# Designing a nanobody against an Arm DNA-binding domain

The target is the Arm DNA-binding domain-containing protein from Shewanella algae.

Target sequence: MGVTIIGSLTVKEIEAKLRQSAVGRHADGDGLYLVRPKSGEPYWMQRYTYAGKRKEMTFAKYGDLKLADARLQAAEQMKQVRLGCNPIQVRQQVARSTYPSRYRAEPV

Starting nanobody, numbered sequentially along the chain: DVQLQASGGGSVQAGGSLRLSCVASQNIASFLSMGWYRQVPGSQRERVALIFGSTTSYAGSVEGRFTISRDNAKNSIYLQMNNLKPEDSAVYYCRAIDLGGYWGQGTQVTVSS

This is the structural model for those sequences.
């Protein structure tokens, strides 16, 4: 593979954090976080800056995307940001037409 | 509403090929991440192939044999399955991950020895 996505988390660290119920936001780098909430499933969140403002977008449950796939999606999300697109607005448009508001990304 | 319709399943002998299609009722260019999962009765659904924009990711058991592709103009993703094996027999589902894991209808693939 000519392209490697590098981050600071490992699968072993993630599994240990989940076993320990370590509540919090666990950074992988480049704005990618694994979030362990008080209750509910762990999920992936992307932190980025758009139009001078910090944004945070939840984009997948950990059960749906493992670390390697989450990194690939995060890289694509950041590519869209660099090209001037705001991923959270695209997701909000789809969620509003398809799902209740509880599935929309939350602004920071 | 987003509707996902998977098709192209069927019966084939080992070593054969099938091409699965998944058509969305809405513009899939808005969906960053889509893919294919499969399920054998009594097991959990497993990841087969994902596409994130133009980047792809495969399960190790299908890498080199399966190819996911995306055609935004036709609102479709595809799974080209070559050199099929009996262990590839399953119901295949397409999915738009950006919608919190929405599952489309499945299509049965049966591979006989």
């Amino acid at each position: 593979m000519g392209v490697t996505i590098i981050g600071s988390l490992t699968v072993k660290e993630i599994e240990a954090k989940l076993r320990q119920s370590a509540v919090g936001r666990h950074a992988d780098g480049d704005g990618l976080y694994l979030v362990r909430p008080k209750s509910g499933e762990p999920y992936w969140m992307q932190r980025y800056t758009y139009a001078g403002k910090r944004k945070e977008m939840t984009f997948a449950k950990y059960g749906d995307l493992k670390l390697a796939d989450a990194r690939l999606q995060a890289a694509e999300q950041m590519k869209q940001v660099r090209l001037g697109c705001n991923p959270i607005q695209v997701r909000q448009q789809v969620a509003r037409s398809t799902y209740p508001s509880r599935y929309r990304a939350e602004p920071v | 509403d987003v509707q996902l319709q998977a098709s192209g399943g069927g019966s084939v002998q080992a070593g054969g090929s099938l091409r699965l299609s998944c058509v969305a009722s809405q513009n899939i260019a808005s969906f960053l991440s889509m893919g294919w999962y499969r399920q054998v009765p009594g097991s959990q659904r497993e990841r087969v192939a994902l596409i994130f924009g133009s980047t792809t990711s495969y399960a190790g058991s299908v890498e080199g044999r399966f190819t996911i592709s995306r055609d935004n103009a036709k609102n479709s993703i595809y799974l080209q399955m070559n050199n099929l094996k009996p262990e590839d027999s399953a119901v295949y589902y397409c999915r738009a991950i950006d919608l919190g894991g929405y599952w489309g209808q499945g299509t049965q693939v049966t591979v006989s020895s």

Every structure and binding effect described here is computed, not measured.

## Mutant 1

Pick the right word for the binding of nanobody mutant L32R+S54R+Y102G: stronger or weaker?

Prediction: Weaker, so the starting design remains the incumbent. In CDR1, L32 rests against target Q77; in CDR2, S54 grazes target E76 and K79; in CDR3, Y102 has no steady partner. The mutant cannot be placed reliably, leaving the cause uncertain.

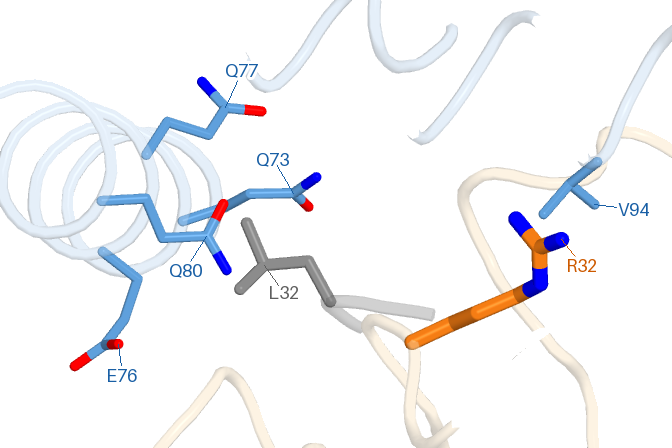
L32R overlaid on the earlier pose near target Q73, E76 and Q77, with old side chain gray, new orange and target residues blue. In every panel, a dashed line is a polar contact in that particular model; the discussion ignores those that don't recur across predictions.

## Mutant 2

Compare L32M+D98H+L99Y with the incumbent: which binds more tightly?

Prediction: The mutant, which becomes the incumbent. CDR3 position 99 trades leucine's contact with target V94 for tyrosine's spread across target strand residues Y43, T58, F59, A60 and K61, plus a backbone-to-backbone hydrogen bond with F59. A broad ring plausibly suits that surface, though the mutations are not tested separately. H98 leans on target R91 instead of hydrogen-bonding to Q73, and M32 lets go of target Q77.

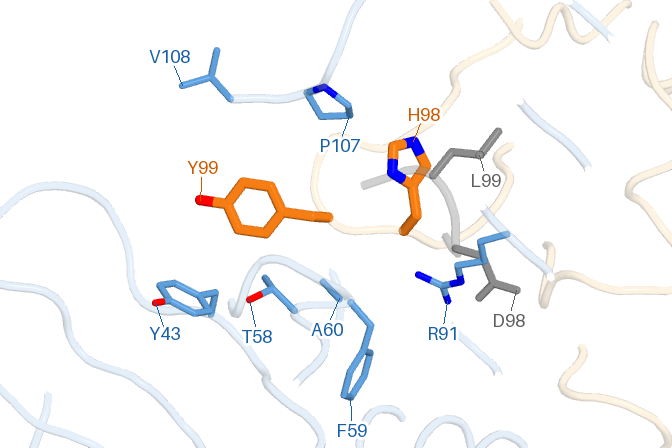
L99Y and D98H near target Y43, F59 and R91, with the old binder overlaid on the new pose.

## Mutant 3

Tighter or looser binding after I28F+G53D+R95K?

Prediction: Neither, really, and the incumbent stays. In CDR3, K95 preserves arginine's salt bridge to target D64. In CDR1, the larger F28 adds target T98 to its V94 contact, but CDR2's D53 brings negative charge beside target E76. The binder moves, losing framework Y37's hydrogen bond to D64 while making contacts elsewhere. Gains and losses may cancel.

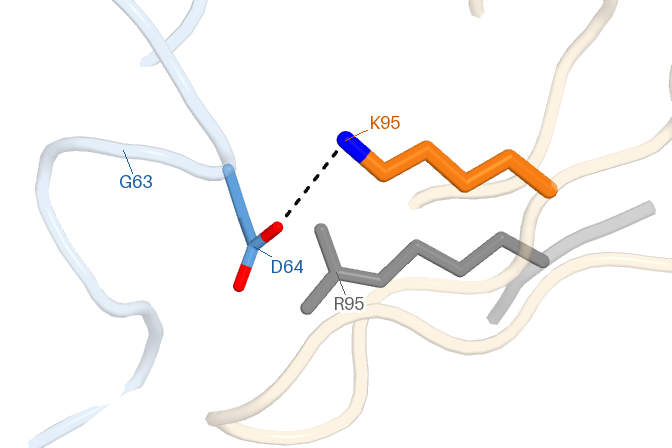
R95K beside target G63 and D64.

## Mutant 4

Is binding stronger or weaker with N27D+F31I+F52R+G100R?

Prediction: Much weaker, with no dependable pose. The incumbent's F52, in CDR2, lies against target helix residues D69, L72 and Q73, a surface that flexible, charged arginine may cover poorly. F31 also touches target V90, whereas N27 and G100 contribute little contact.

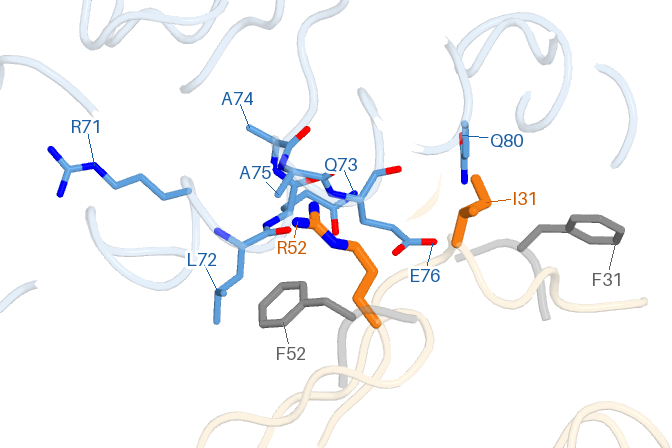
F52R and F31I overlaid on the earlier pose near target L72, Q73 and E76.

## Mutant 5

Which binds more tightly, F31K+S57G+Y99M or the incumbent?

Prediction: The incumbent, by far. The mutant's placement is unresolved, but it removes the ring touching target V90, the CDR2 hydroxyl bonded to target D69 and the tyrosine covering the target strands. Any of these could matter.

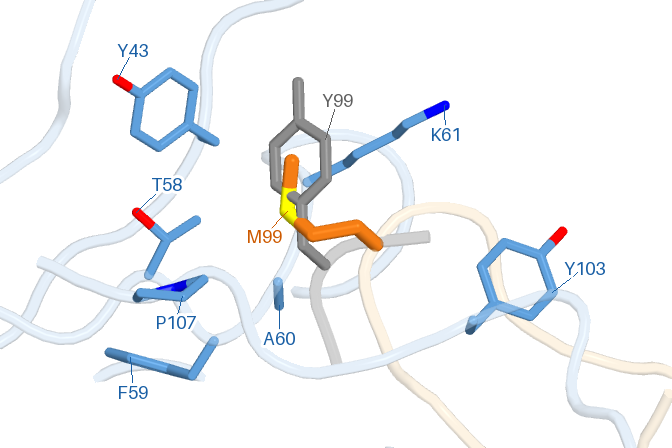
Y99M near target Y43, F59 and K61.

## Mutant 6

Does T55V+R95S+Y99F tighten or loosen binding?

Prediction: It loosens it greatly, and no convincing pose emerges. Valine could plausibly replace CDR2's T55 against target L72, and phenylalanine keeps a ring at 99. Serine at 95, however, cannot form the salt bridge to target D64, making it a reasonable suspect.

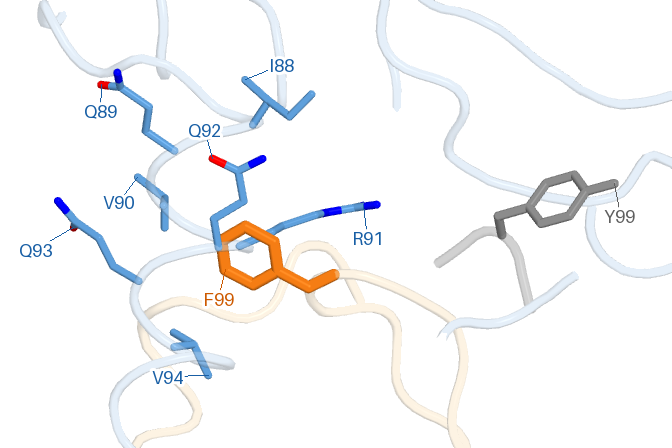
Y99F overlaid on the earlier pose near target V90, R91 and V94.

## Mutant 7

Stronger or weaker: which describes binding for N27G+F52I+Y99N?

Prediction: Weaker. The binder repositions, with I52 still meeting target D69, L72 and Q73, and G27 just reaching the V94 helix. N99 only brushes target T58, F59 and R91 and lacks the backbone hydrogen bond. Asparagine seems too small and polar to replace the ring.

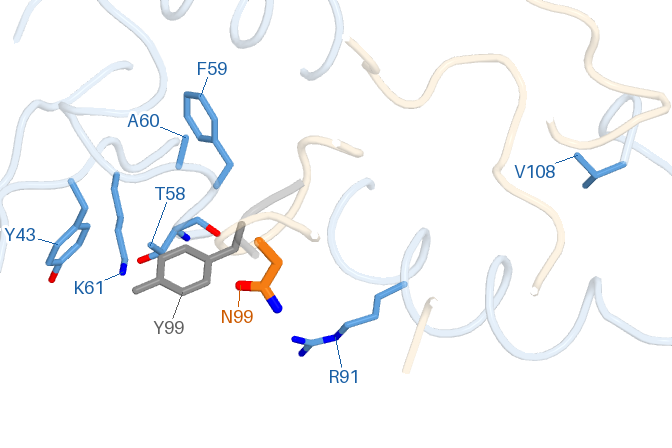
Y99N near target T58, F59 and R91.

## Mutant 8

Set I28D+S33Y+F52Y against the incumbent: which holds the target more tightly?

Prediction: The incumbent, by a wide margin. With no trustworthy mutant pose, we can only infer why. Aspartate puts charge where I28 meets hydrophobic target V94, tyrosine adds bulk where CDR1's S33 hydrogen-bonds to target Q73, and the extra hydroxyl at 52 may crowd the same helix.

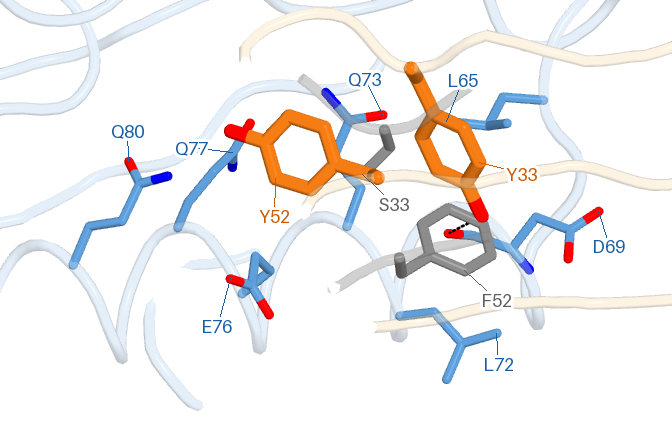
F52Y and S33Y near target L72, Q73 and E76.

## Mutant 9

Tighter or looser after N27L+F52T+R95I+G100M?

Prediction: Looser. In an altered pose, the smaller T52 meets target Q73 and E76 but leaves D69 and L72, while uncharged I95 loses target D64. L27 and M100 only skim the target. New F31 contacts with target E76 and Q77 apparently do not compensate.

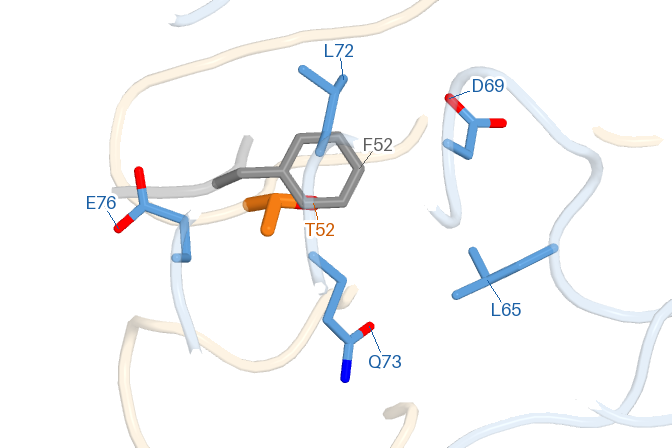
F52T near target D69, L72, Q73 and E76.

## Mutant 10

Which word fits binding after F52D+S57L+Y99R, stronger or weaker?

Prediction: Weaker, greatly so, and the binder's position is uncertain. Two contacting rings become charged side chains: D52 could repel target D69, and R99 could repel target K61. Leucine also cannot supply S57's hydrogen bond to D69.

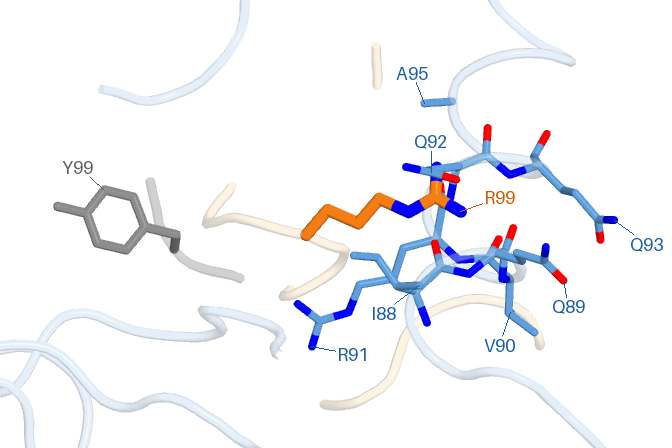
Y99R overlaid on the earlier pose near target V90, R91 and Q92.

## Mutant 11

Which is the tighter binder, I28Q+L50F+S57Y or the incumbent?

Prediction: The incumbent, by a long way; the mutant finds no reliable pose. CDR2's L50 and S57 both meet target D69, so two rings there may overcrowd it. Glutamine also makes position 28 polar beside target V94.

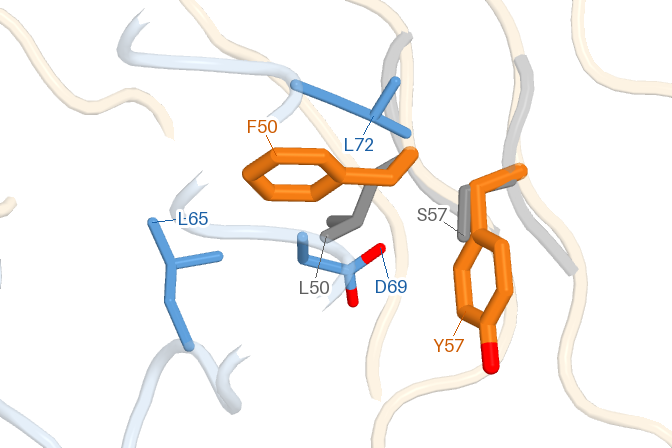
S57Y and L50F overlaid on the earlier pose near target L65, D69 and L72.

## Mutant 12

Is binding tighter or looser with R95N+I97L+H98D+Y99I?

Prediction: Far looser, with no credible pose. This CDR3 rewrite removes the charge paired with target D64 and the ring on the strands, and reshapes the side chain touching target L65. Aspartate at 98 could complement target R91, but any benefit is hidden here.

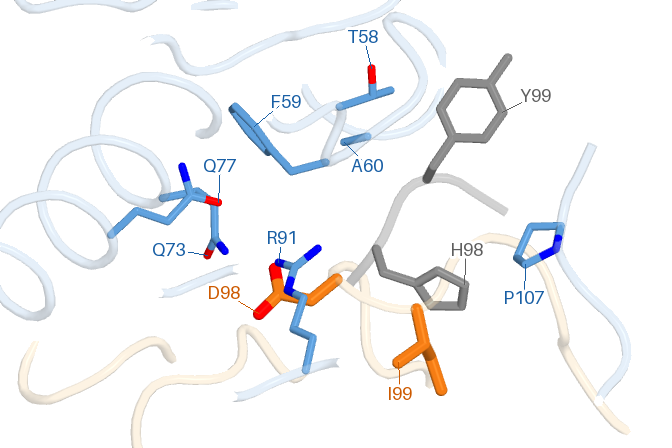
Y99I and H98D overlaid on the earlier pose near target T58, F59 and R91.

## Mutant 13

Pick the word for binding with F31N+S54E+H98D+G100N: stronger or weaker?

Prediction: Stronger, and this mutant becomes the incumbent. Where histidine merely lay against target R91, D98 forms a salt bridge, a plausible contributor. N31 only grazes target Q80 and V90, while E54 and N100 have no steady partners.

Elsewhere, binder D1 pairs with target R104, I28 reaches target T98 and M32 meets R91. R95 sits less snugly against target D64 but keeps its salt bridge. No single mutation can claim the gain.

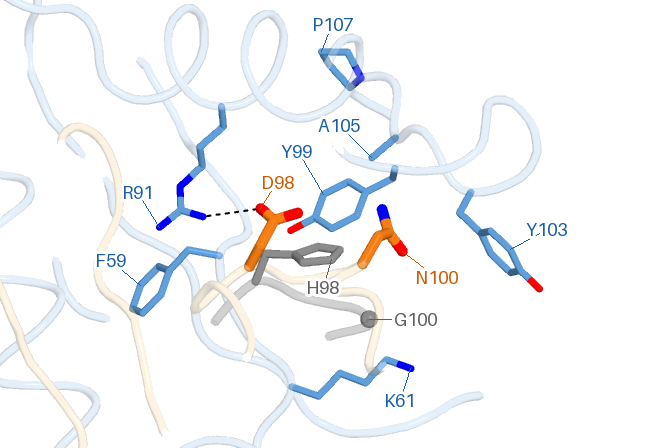
H98D and G100N near target F59, K61 and R91.

## Mutant 14

Compare Q26H+N31W+T56Q+I97Q with the incumbent: which binds more tightly?

Prediction: The incumbent, by far. Polar Q97 hydrogen-bonds to target Q77, giving up isoleucine's contacts with L65 and Q73 and its backbone bond to R91. Bulky W31 gains target E76, Q80, P87 and V90, H26 stays with target S97, and Q56 touches nothing steadily. The binder shifts, losing the D1 salt bridge and I28's contacts, so added surface may come at the expense of fit.

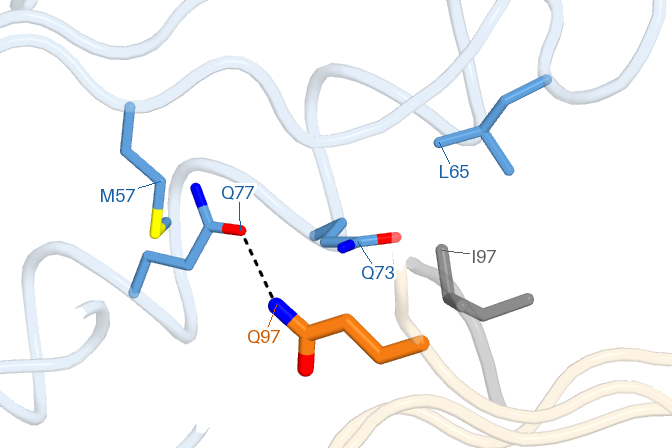
I97Q near target L65, Q73 and Q77.

## Mutant 15

Tighter or looser binding after N31D+F52L+Y99F+N100M?

Prediction: Looser. F99 keeps the backbone bond to target F59 and contacts with Y43, T58 and K61, but covers less than tyrosine. L52 slides from target D69 toward E76, and M100 skims target K61. Although D31 gains a salt bridge to target R91, the rearranged binder loses D1's bridge and I28's contacts, which may outweigh it.

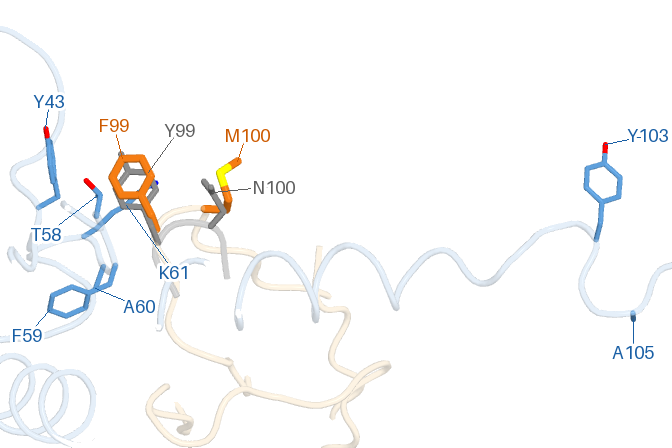
Y99F and N100M near target Y43, F59 and K61.

## Mutant 16

Does L50I+R95S+A96L+Y99N make binding stronger or weaker?

Prediction: Much weaker. I50 still meets target D69, and position 96 remains out of contact. But S95 loses target D64, N99 retains only target T58, and the displaced binder gives up its D1 and I28 contacts. Shrinking two CDR3 anchors probably costs more than new CDR1 contacts repay.

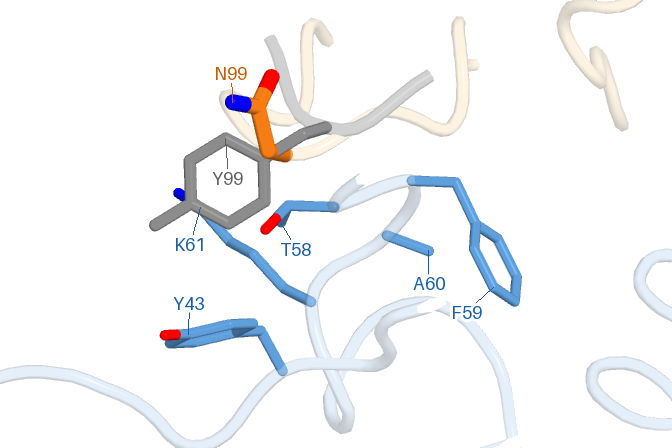
Y99N near target Y43, T58 and F59.

## Mutant 17

Which grips the target more tightly, L50I+S57G+D98T+N100G or the incumbent?

Prediction: The incumbent, by a large margin, and the mutant cannot be placed with confidence. Y99 survives, yet glycine removes S57's hydrogen bond to target D69 and threonine removes the charge facing target R91. The ring alone appears insufficient.

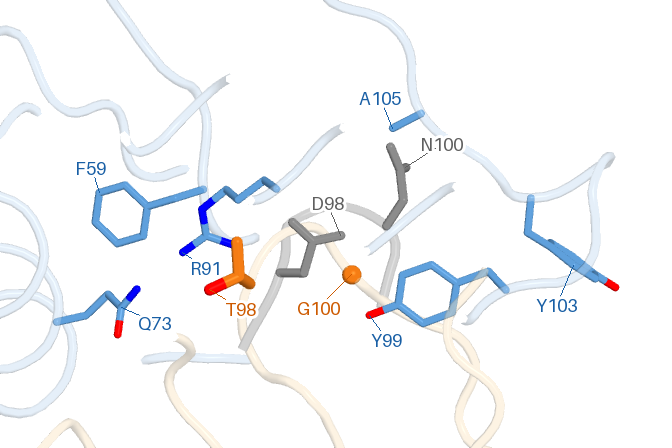
D98T and N100G overlaid on the earlier pose near target F59, Q73 and R91.

## Mutant 18

Tighter or looser with S33Y+D98P+Y99D?

Prediction: Far looser, without a settled pose. Tyrosine again replaces the small serine bonded to target Q73. Proline cannot pair with target R91 and may distort CDR3, while aspartate offers little surface to the target strands.

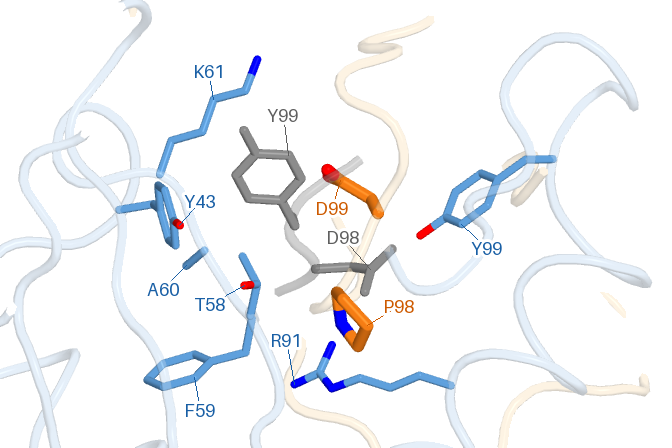
Y99D and D98P overlaid on the earlier pose near target Y43, F59 and R91.

## Mutant 19

Stronger or weaker binding for S30A+M32L+Y99L+N100D?

Prediction: Weaker. L99 leaves the target strands and only brushes R91. L32 grazes target V94, where methionine lay against both R91 and V94. A30 has no steady partner, D100 skims target K61, and I28's contacts disappear. Restoring both original leucines supports the value of M32 and Y99 as a pair, though other mutations accompany them.

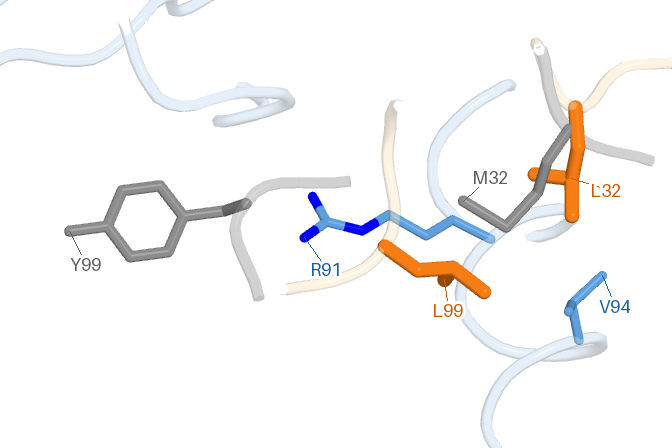
Y99L and M32L near target R91 and V94, with the old binder overlaid on the new pose.

## What does this target want?

Mutant 13 is the best design, predicted to bind far more strongly than the start, with moderate confidence in its interface. It carries F31N+L32M+S54E+L99Y+G100N, with position 98 back to aspartate.

Final sequence: DVQLQASGGGSVQAGGSLRLSCVASQNIASNMSMGWYRQVPGSQRERVALIFGETTSYAGSVEGRFTISRDNAKNSIYLQMNNLKPEDSAVYYCRAIDYNGYWGQGTQVTVSS

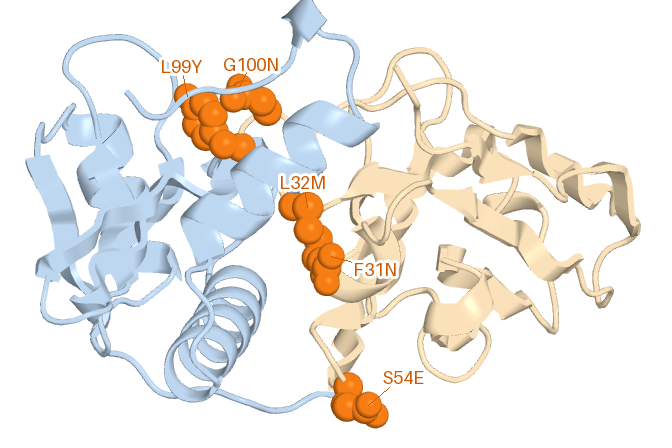
The final complex, with target pale blue, binder pale orange and side chains differing from the start as orange spheres.

The predictions favor a CDR3 with tyrosine at 99 across the target strands, aspartate at 98 facing target R91, isoleucine at 97 against target L65, and positive charge at 95 facing target D64. Arginine serves at 95, and lysine also makes the salt bridge.

Along the target helix spanning D69 to Q73, they favor phenylalanine at binder position 52, leucine at 50, small hydrogen-bonding serines at 33 and 57, and framework R47 paired with D69. Hydrophobic I28 and M32 suit target V94, while binder D1 pairs with target R104.

They disfavor replacing Y99 or F52, neutralizing position 95, and crowding the serine sites with rings. Because mutations always come in groups, these preferences remain inferences, but extra contacts seem of little use when the established anchors are lost.